Designing a minibinder against precorrin-2 dehydrogenase

A surface that mixes charged side chains, exposed backbone and small nonpolar patches poses an awkward chemical problem. A binder has to cover the greasy parts while compensating each polar group for the water it displaces. The site considered here, on precorrin-2 dehydrogenase from Rothia, is such a surface, and the binder is a helical miniprotein of 64 residues.

The target sequence, which may be one domain of the enzyme, is: MLPVNINLEGKDVLVVGGGVVATRRVRTLQEQGALVHVVAPDISEELHQLHAEQKIIWHHRFFEPKDAADKWLVVAHTDSPRVQQQIKDACETHRVWCLVGGQPENSSFWFMAHRVLEDITVAVSAKANPKKAKRLVGEIAGFLSHTS

The starting binder is: SLDGLSIDEKDSILLSLVAQAKESGNEELYAKVKEIFEDYVDFGEFFTADEAIEEAEEVIKEFQ

The two are predicted to dock like this:
Amino acid sequence: MLPVNINLEGKDVLVVGGGVVATRRVRTLQEQGALVHVVAPDISEELHQLHAEQKIIWHHRFFEPKDAADKWLVVAHTDSPRVQQQIKDACETHRVWCLVGGQPENSSFWFMAHRVLEDITVAVSAKANPKKAKRLVGEIAGFLSHTS
Amino acid sequence: SLDGLSIDEKDSILLSLVAQAKESGNEELYAKVKEIFEDYVDFGEFFTADEAIEEAEEVIKEFQ
């Protein structure tokens, strides 16, 4: 996996799903300035609030392959491995980066454990070991806070 | 069995296990179960709701 910084300000992105994981992803993307679309038949109360505040665009329905078109990223957190595969296939067709929840081997990107220290971002990737990455980020960030 | 449950139902089960751990008054138990929930939410590309629920139930059992 190639570590990168991505600027999402003003870019259309898609989250498929309305549960607690999908909600966390929407918050992250919205805070980075993305134009967040949510496709789900039901969404969390927090997502309802964001929709009411016009901070997200909610499509009150199931996913359709055309939803991947004209999106920079797709993040899929649904309850069906079959639906997750359909989302992945649609993203491949449209050449869209896709995170498939619960399936790191089928994801073309994922979020890194990270910490921001004023003008420094520390990020760690520990190949399918996010708990180790989280611990190391904390240790590195602690070191930098004491020596900078 | 978690077969046939929606993600909303599974999320509700996991949240109830977090609440159960908190209401127990055992700080170590609560910290462990809360961490399972936070890891599931923060690293959802690596963890499923089923795995998080099973791990939380096992930790609660160990403290009984």
């Amino acid at each position: 996996m190639l570590p990168v910084n991505i600027n999402l300000e003003g870019k259309d992105v898609l989250v498929v799903g309305g549960g607690v994981v999908a909600t966390r992803r929407v918050r992250t993307l919205q805070e980075q300035g993305a134009l967040v679309h949510v496709v789900a038949p039901d969404i969390s109360e927090e997502l309802h609030q964001l929709h009411a505040e016009q901070k997200i665009i909610w499509h009150h329905r199931f996913f359709e392959p055309k939803d991947a078109a004209d999106k920079w990223l797709v993040v899929a957190h649904t309850d069906s491995p079959r639906v997750q595969q359909q989302i992945k296939d649609a993203c491949e067709t449209h050449r869209v980066w896709c995170l498939v929840g619960g399936q790191p081997e089928n994801s073309s990107f994922w979020f890194m454990a990270h910490r921001v220290l004023e003008d420094i971002t520390v990020a760690v990737s520990a190949k399918a070991n996010p708990k180790k990455a989280k611990r190391l980020v904390g240790e590195i960030a602690g070191f930098l806070s004491h020596t900078s | 069995s978690l077969d046939g449950l929606s993600i909303d139902e599974k999320d509700s089960i996991l949240l109830s296990l977090v609440a159960q751990a908190k209401e127990s008054g055992n700080e170590e138990l609560y910290a462990k179960v809360k961490e399972i929930f936070e890891d599931y939410v923060d690293f959802g590309e690596f963890f499923t709701a089923d795995e998080a629920i099973e791990e939380a139930e096992e930790v609660i059992k160990e403290f009984q």

All the structures and binding effects described here are computed, and none has been measured. Each variant is made from the running best, initially the starting binder, and compared with it. Mutations always refer to the binder.

E45P scores below the starting design. Binder E45, in the loop after the second helix, forms a salt bridge with target R25, rests against L99 and W110, and hydrogen bonds to the backbone of G102, Q103 and F111. Proline has neither a charge nor a backbone NH, which may explain the result, but its placement is too uncertain to describe new contacts.

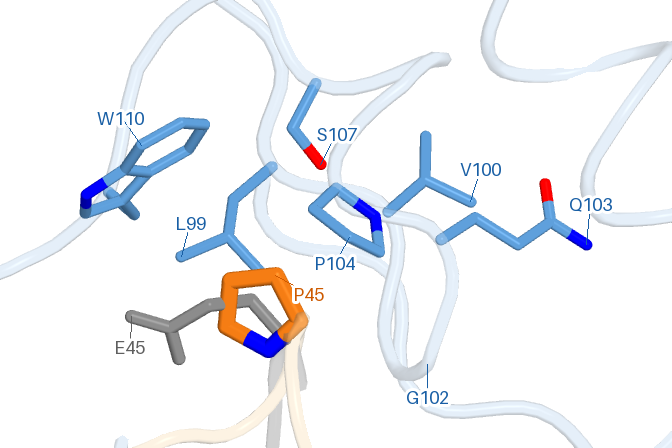
E45P near target L99, G102, Q103 and W110, with the old side chain gray, the new one orange and target residues blue. Each close-up shows one of several predicted models, with close polar atoms joined by dashes; the text follows the consensus of the predictions, so the two can differ.

F43Q is predicted to destabilize the complex. In the same loop, the binder's F43 ring lies against target A113, P130 and K134. The glutamine variant cannot be positioned reliably, so the loss of nonpolar cover is only a plausible cause.

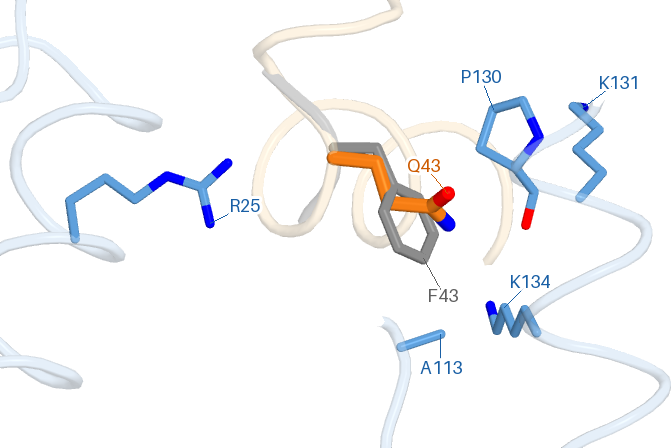
F43Q with target A113, P130, K131 and K134.

With D8L, the modelled interface improves. The aspartate, in the binder's first helix, only grazes target G19, whereas leucine settles against the target's D42 and I43. It probably helps by adding nonpolar contact and removing a negative charge near an acidic residue.

Other contacts shift too. Binder E35 and D42 gain salt bridges to target K131 and K134 respectively, and binder F43 reaches K131. Binder D39 loses its bridge to K134, and backbone hydrogen bonds from binder I7 to target D79 and binder D42 to target R25 disappear. D8L becomes the running best.

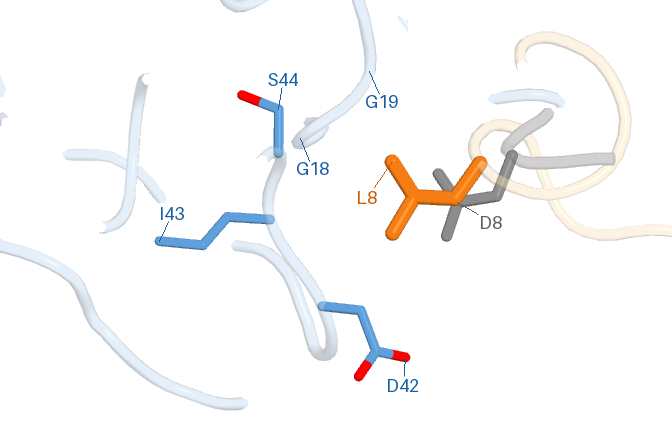
D8L beside target G19, D42 and I43.

E45D scores above the running best. The shorter acid keeps the salt bridge to target R25, the contact with L99 and the hydrogen bonds to the G102 and F111 backbone. It gives up the bond to Q103, while binder F47 gains contact with target P130. Aspartate may seat the loop more comfortably, though the contacts alone do not clearly account for the gain. The mutation is carried forward alongside D8L.

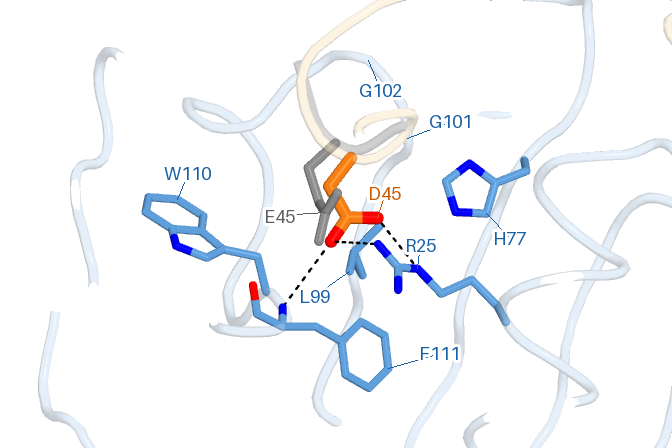
E45D among target R25, L99, G102 and F111.

The modelled interface deteriorates with L8A. Leucine reaches the target's D42 and I43, but alanine makes no lasting contact. Since both residues are uncharged, this suggests that leucine's benefit involves its nonpolar bulk as well as the removal of the original acid.

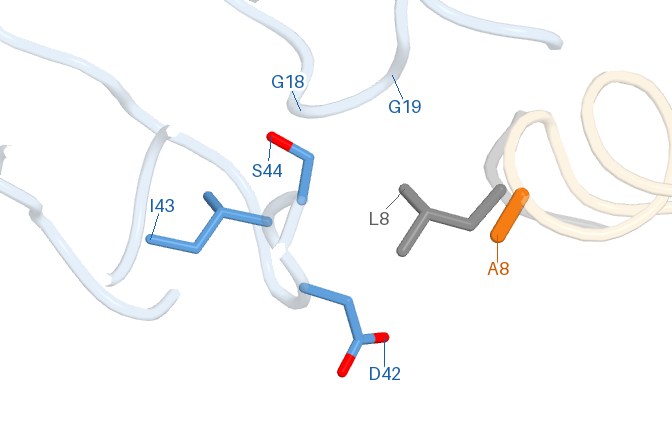
L8A near target D42 and I43.

I7R scores far below the running best. Isoleucine, in the first helix, fits against target G19 and D79. Arginine leaves G19, lies along H77 and D79, and hydrogen bonds to the backbone of H77 and T78, while binder L8 picks up target S44. The new bonds apparently cannot repay the cost of replacing a compact nonpolar group with a long, charged one.

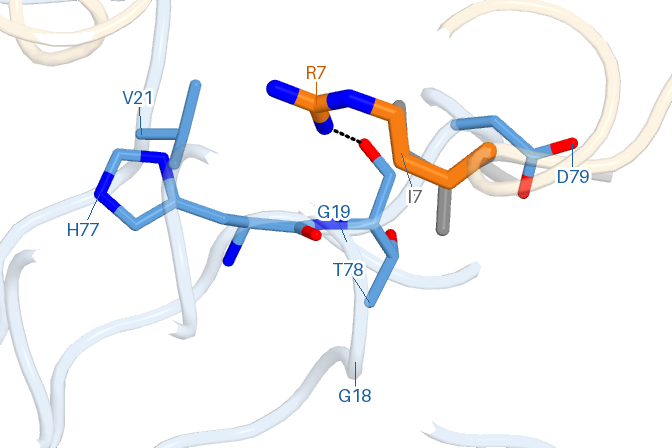
I7R with target G19, H77, T78 and D79.

I7M is also predicted to destabilize the complex, though less severely. Methionine keeps the contact with target D79 and adds T78, but it too abandons G19. Being hydrophobic is evidently not enough here, and the branched shape of isoleucine may be what suits the surface beside that glycine.

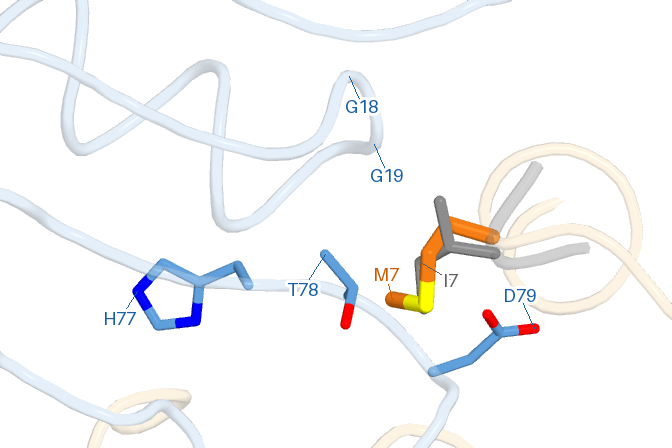
I7M next to target G19, T78 and D79.

K10E scores below the running best. The lysine, also in the first helix, lies against target D79. Glutamate stays there and brings two negative charges together, so repulsion is the likely cost. Farther off, binder F46 gains target A128 and binder F47 loses P130.

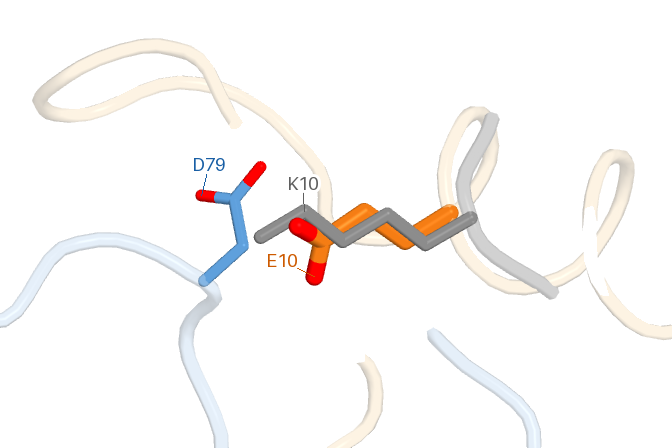
K10E and target D79.

E35Q leaves the modelled interface about as good as before. The glutamate, in the binder's second helix, forms a salt bridge with target K131, while glutamine finds no steady partner. That bridge seems to contribute little, as is common for ion pairs that compete with water. The running best keeps E35.

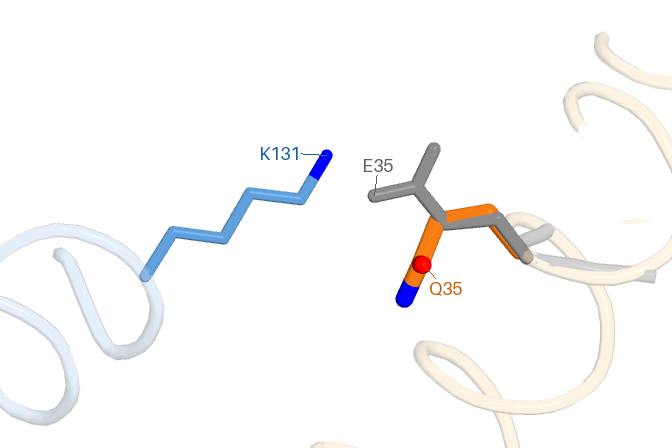
E35Q and target K131.

Together, S6K, Y40K and D45L are predicted to destabilize the complex greatly. Binder position 6 only brushes target D79 as either serine or lysine. At position 40, in the second helix, lysine still touches target V20 and V21 but puts a charge where an aromatic ring was. Leucine at 45 contacts target L99, P104 and W110 and makes backbone hydrogen bonds to G102 and Q103, yet loses the R25 salt bridge and the F111 bond.

Elsewhere, binder F37 gains target V20, while binder I7 and F47 lose G19 and P130 respectively. The changes at 40 and 45 both look costly, but their shares cannot be separated.

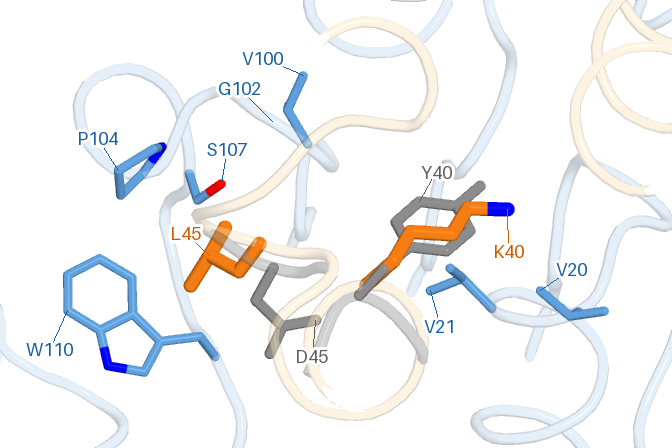
D45L and Y40K with target V20, V21, G102, P104 and W110.

Y40R on its own scores far below the running best. Tyrosine covers both target V20 and V21, and arginine retains only V21. Binder D42 and D45 find new hydrogen bonds to target R24 and H77, but D45 loses F111, and binder D39 and F47 come away from K131 and P130. As the lysine variant also hints, these valines seem to favor a broad ring over a flexible cation, particularly with the target's own R24 and R25 nearby.

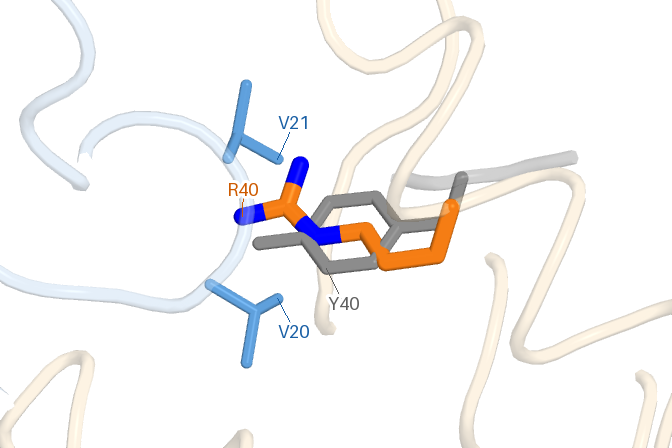
Y40R beside target V20 and V21.

With F43E, the modelled interface deteriorates. Phenylalanine lies across target P130, K131 and K134, whereas glutamate keeps only P130 and forms no salt bridge with either lysine. Binder D45 does gain target W110. Taken with F43Q, this suggests that the patch wants a nonpolar partner despite its charge, probably because lysine has a long hydrocarbon stem for a ring to rest on.

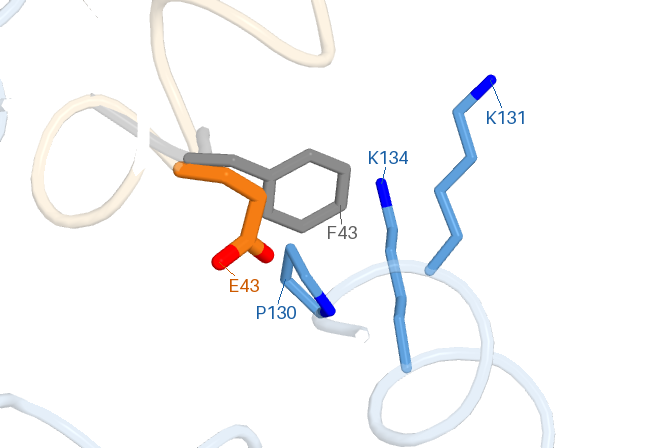
F43E with target P130, K131 and K134.

F47L scores about level with the running best. This loop phenylalanine touches target P130, while leucine merely skims G102. Binder F46 gains target A128, and binder D39 loses its close contact with K131. The ring at 47 appears dispensable, but the replacement offers no advantage and is not kept.

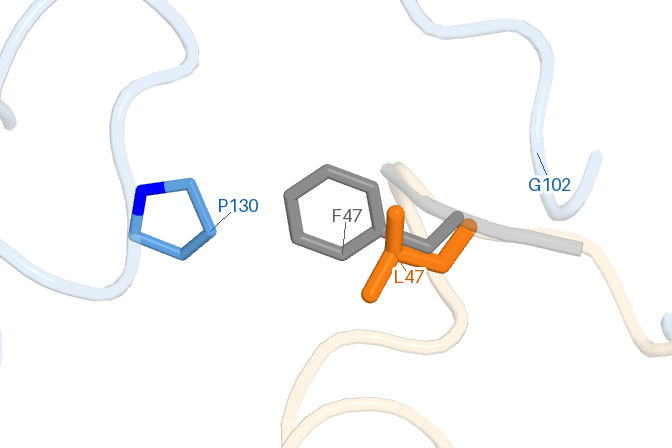
F47L near target G102 and P130.

The combination of D42E, G44A and D45E is predicted to destabilize the complex. Binder D42, at the end of the second helix, has salt bridges to target R24 and K134, while glutamate here only glances off R25 and K134. Alanine at 44 keeps the backbone hydrogen bond to target G102 and adds contact with V21, as binder Y40 loses V20. Glutamate at 45 holds its predecessor's contacts and adds target W110 and Q103, and binder F46 gains A128. Undoing the favorable E45D may explain some of the decline, but no single mutation can be blamed.

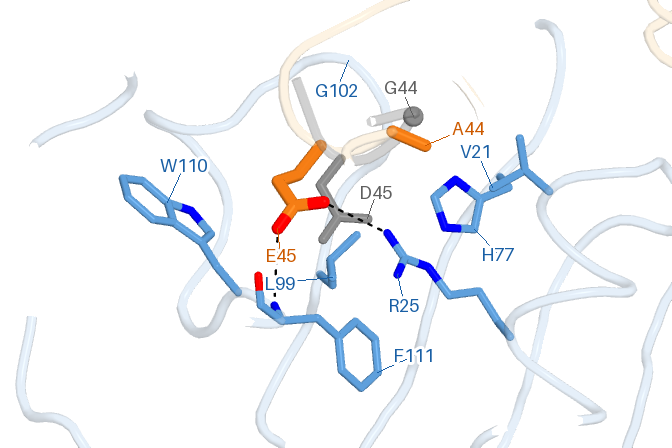
D45E and G44A among target V21, R25, G102 and W110.

F46Y makes little difference to the modelled interface. The loop phenylalanine sits against target P104, W110 and P130. Tyrosine keeps both prolines and trades W110 for A128, while binder F47 loses P130. Either ring seems to serve, and the running best is unchanged.

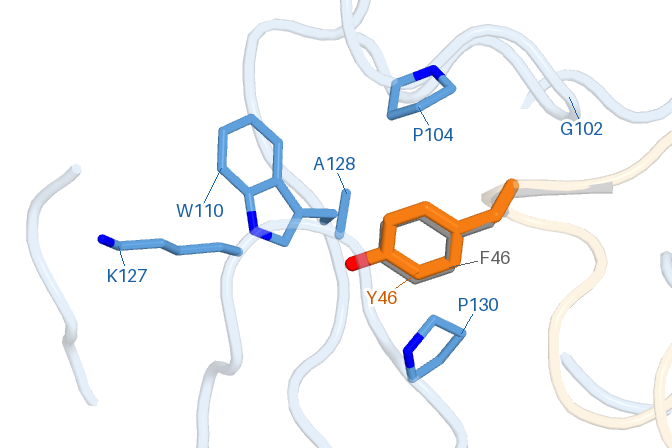
F46Y with target P104, W110, A128 and P130.

A variant carrying L8G, D45E and F47M scores below the running best. Glycine gives up leucine's contacts with the target's D42 and I43. Glutamate at 45 keeps the R25 bridge and gains the Q103 bond but loses the one to F111, and methionine at 47 leaves target P130 for a faint contact with G102. Binder D42 gains a backbone hydrogen bond to target R25, and binder F46 reaches A128. The result agrees with the earlier preferences for L8 and D45, without showing which matters more.

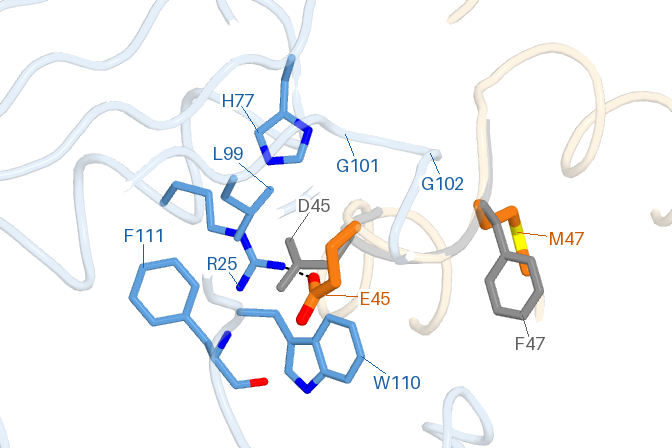
D45E and F47M with target R25, L99, G102 and F111.

F37Y, D42E and F46Y together are predicted to stabilize the complex. Binder position 37, in the second helix, is only marginally in contact with target V20 as either ring. Glutamate at 42 keeps the K134 salt bridge and loses the one to R24, but lies against both of these target side chains. Y46 again trades target W110 for A128, and binder D45 loses its bond to F111.

The contacts offer no clear explanation. F46Y alone was neutral and D42E appeared in a lower-scoring combination, so the credit belongs to the set. All three enter the running best.

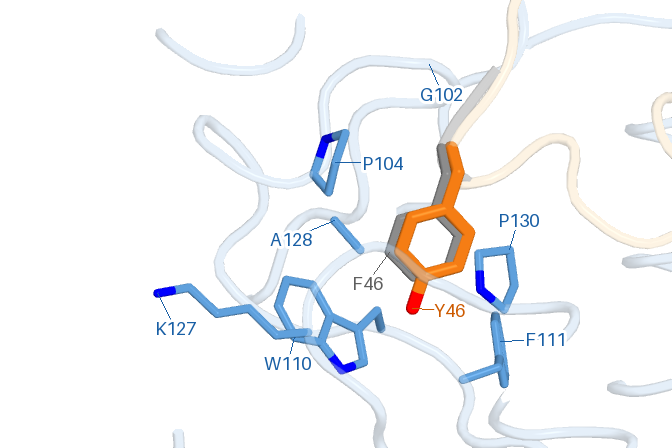
F46Y beside target P104, W110, A128 and P130.

With D11L, the modelled interface deteriorates sharply. The aspartate, in the first helix, touches target V20 and hydrogen bonds to its backbone. Leucine keeps the contact but cannot make the bond, probably leaving a backbone NH covered and without a partner. Binder K10 and D45 gain contacts with target D79 and H77, while binder D39 and E42 loosen from K131 and R24.

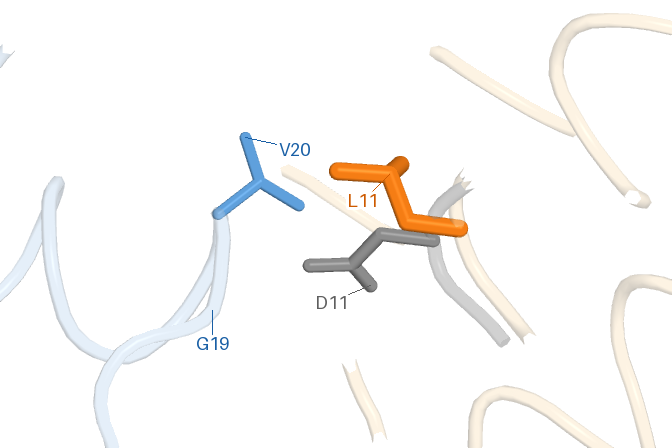
D11L next to target G19 and V20.

The best design overall carries D8L, F37Y, D42E, E45D and F46Y. It scores far above the starting binder, and its interface is predicted with confidence.

Its sequence is: SLDGLSILEKDSILLSLVAQAKESGNEELYAKVKEIYEDYVEFGDYFTADEAIEEAEEVIKEFQ

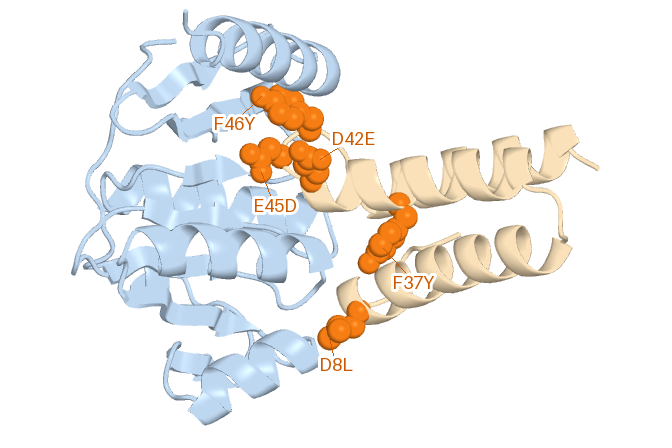
The final complex, with the target pale blue, the binder pale orange and the side chains that differ from the start as orange spheres.

Along the binder's first helix, the predictions favor a branched isoleucine at 7 against target G19, a sizeable nonpolar residue such as leucine at 8 against target I43, and an aspartate at 11 to hydrogen bond with the target's V20 backbone. Lysine is preferred to an acid at 10, beside target D79.

In the second helix and the following loop, they favor an aromatic ring at 40 over target V20 and V21, another at 43 against P130 and the neighboring lysines, and a short acid at 45 paired with target R25. The best design also retains the backbone bond between binder G44 and target G102. Position 46 accepts phenylalanine or tyrosine, and 35 and 47 tolerate conservative changes.

The changes to avoid, on these predictions, are long side chains at 7, shrinking 8, leucine at 11, a positive charge at 40, polar residues at 43 and proline at 45. A nearby charge or hydrophobic residue is an unreliable guide by itself: in these models the target's lysines favor a ring at 43, while the backbone of its V20 favors an acid at 11.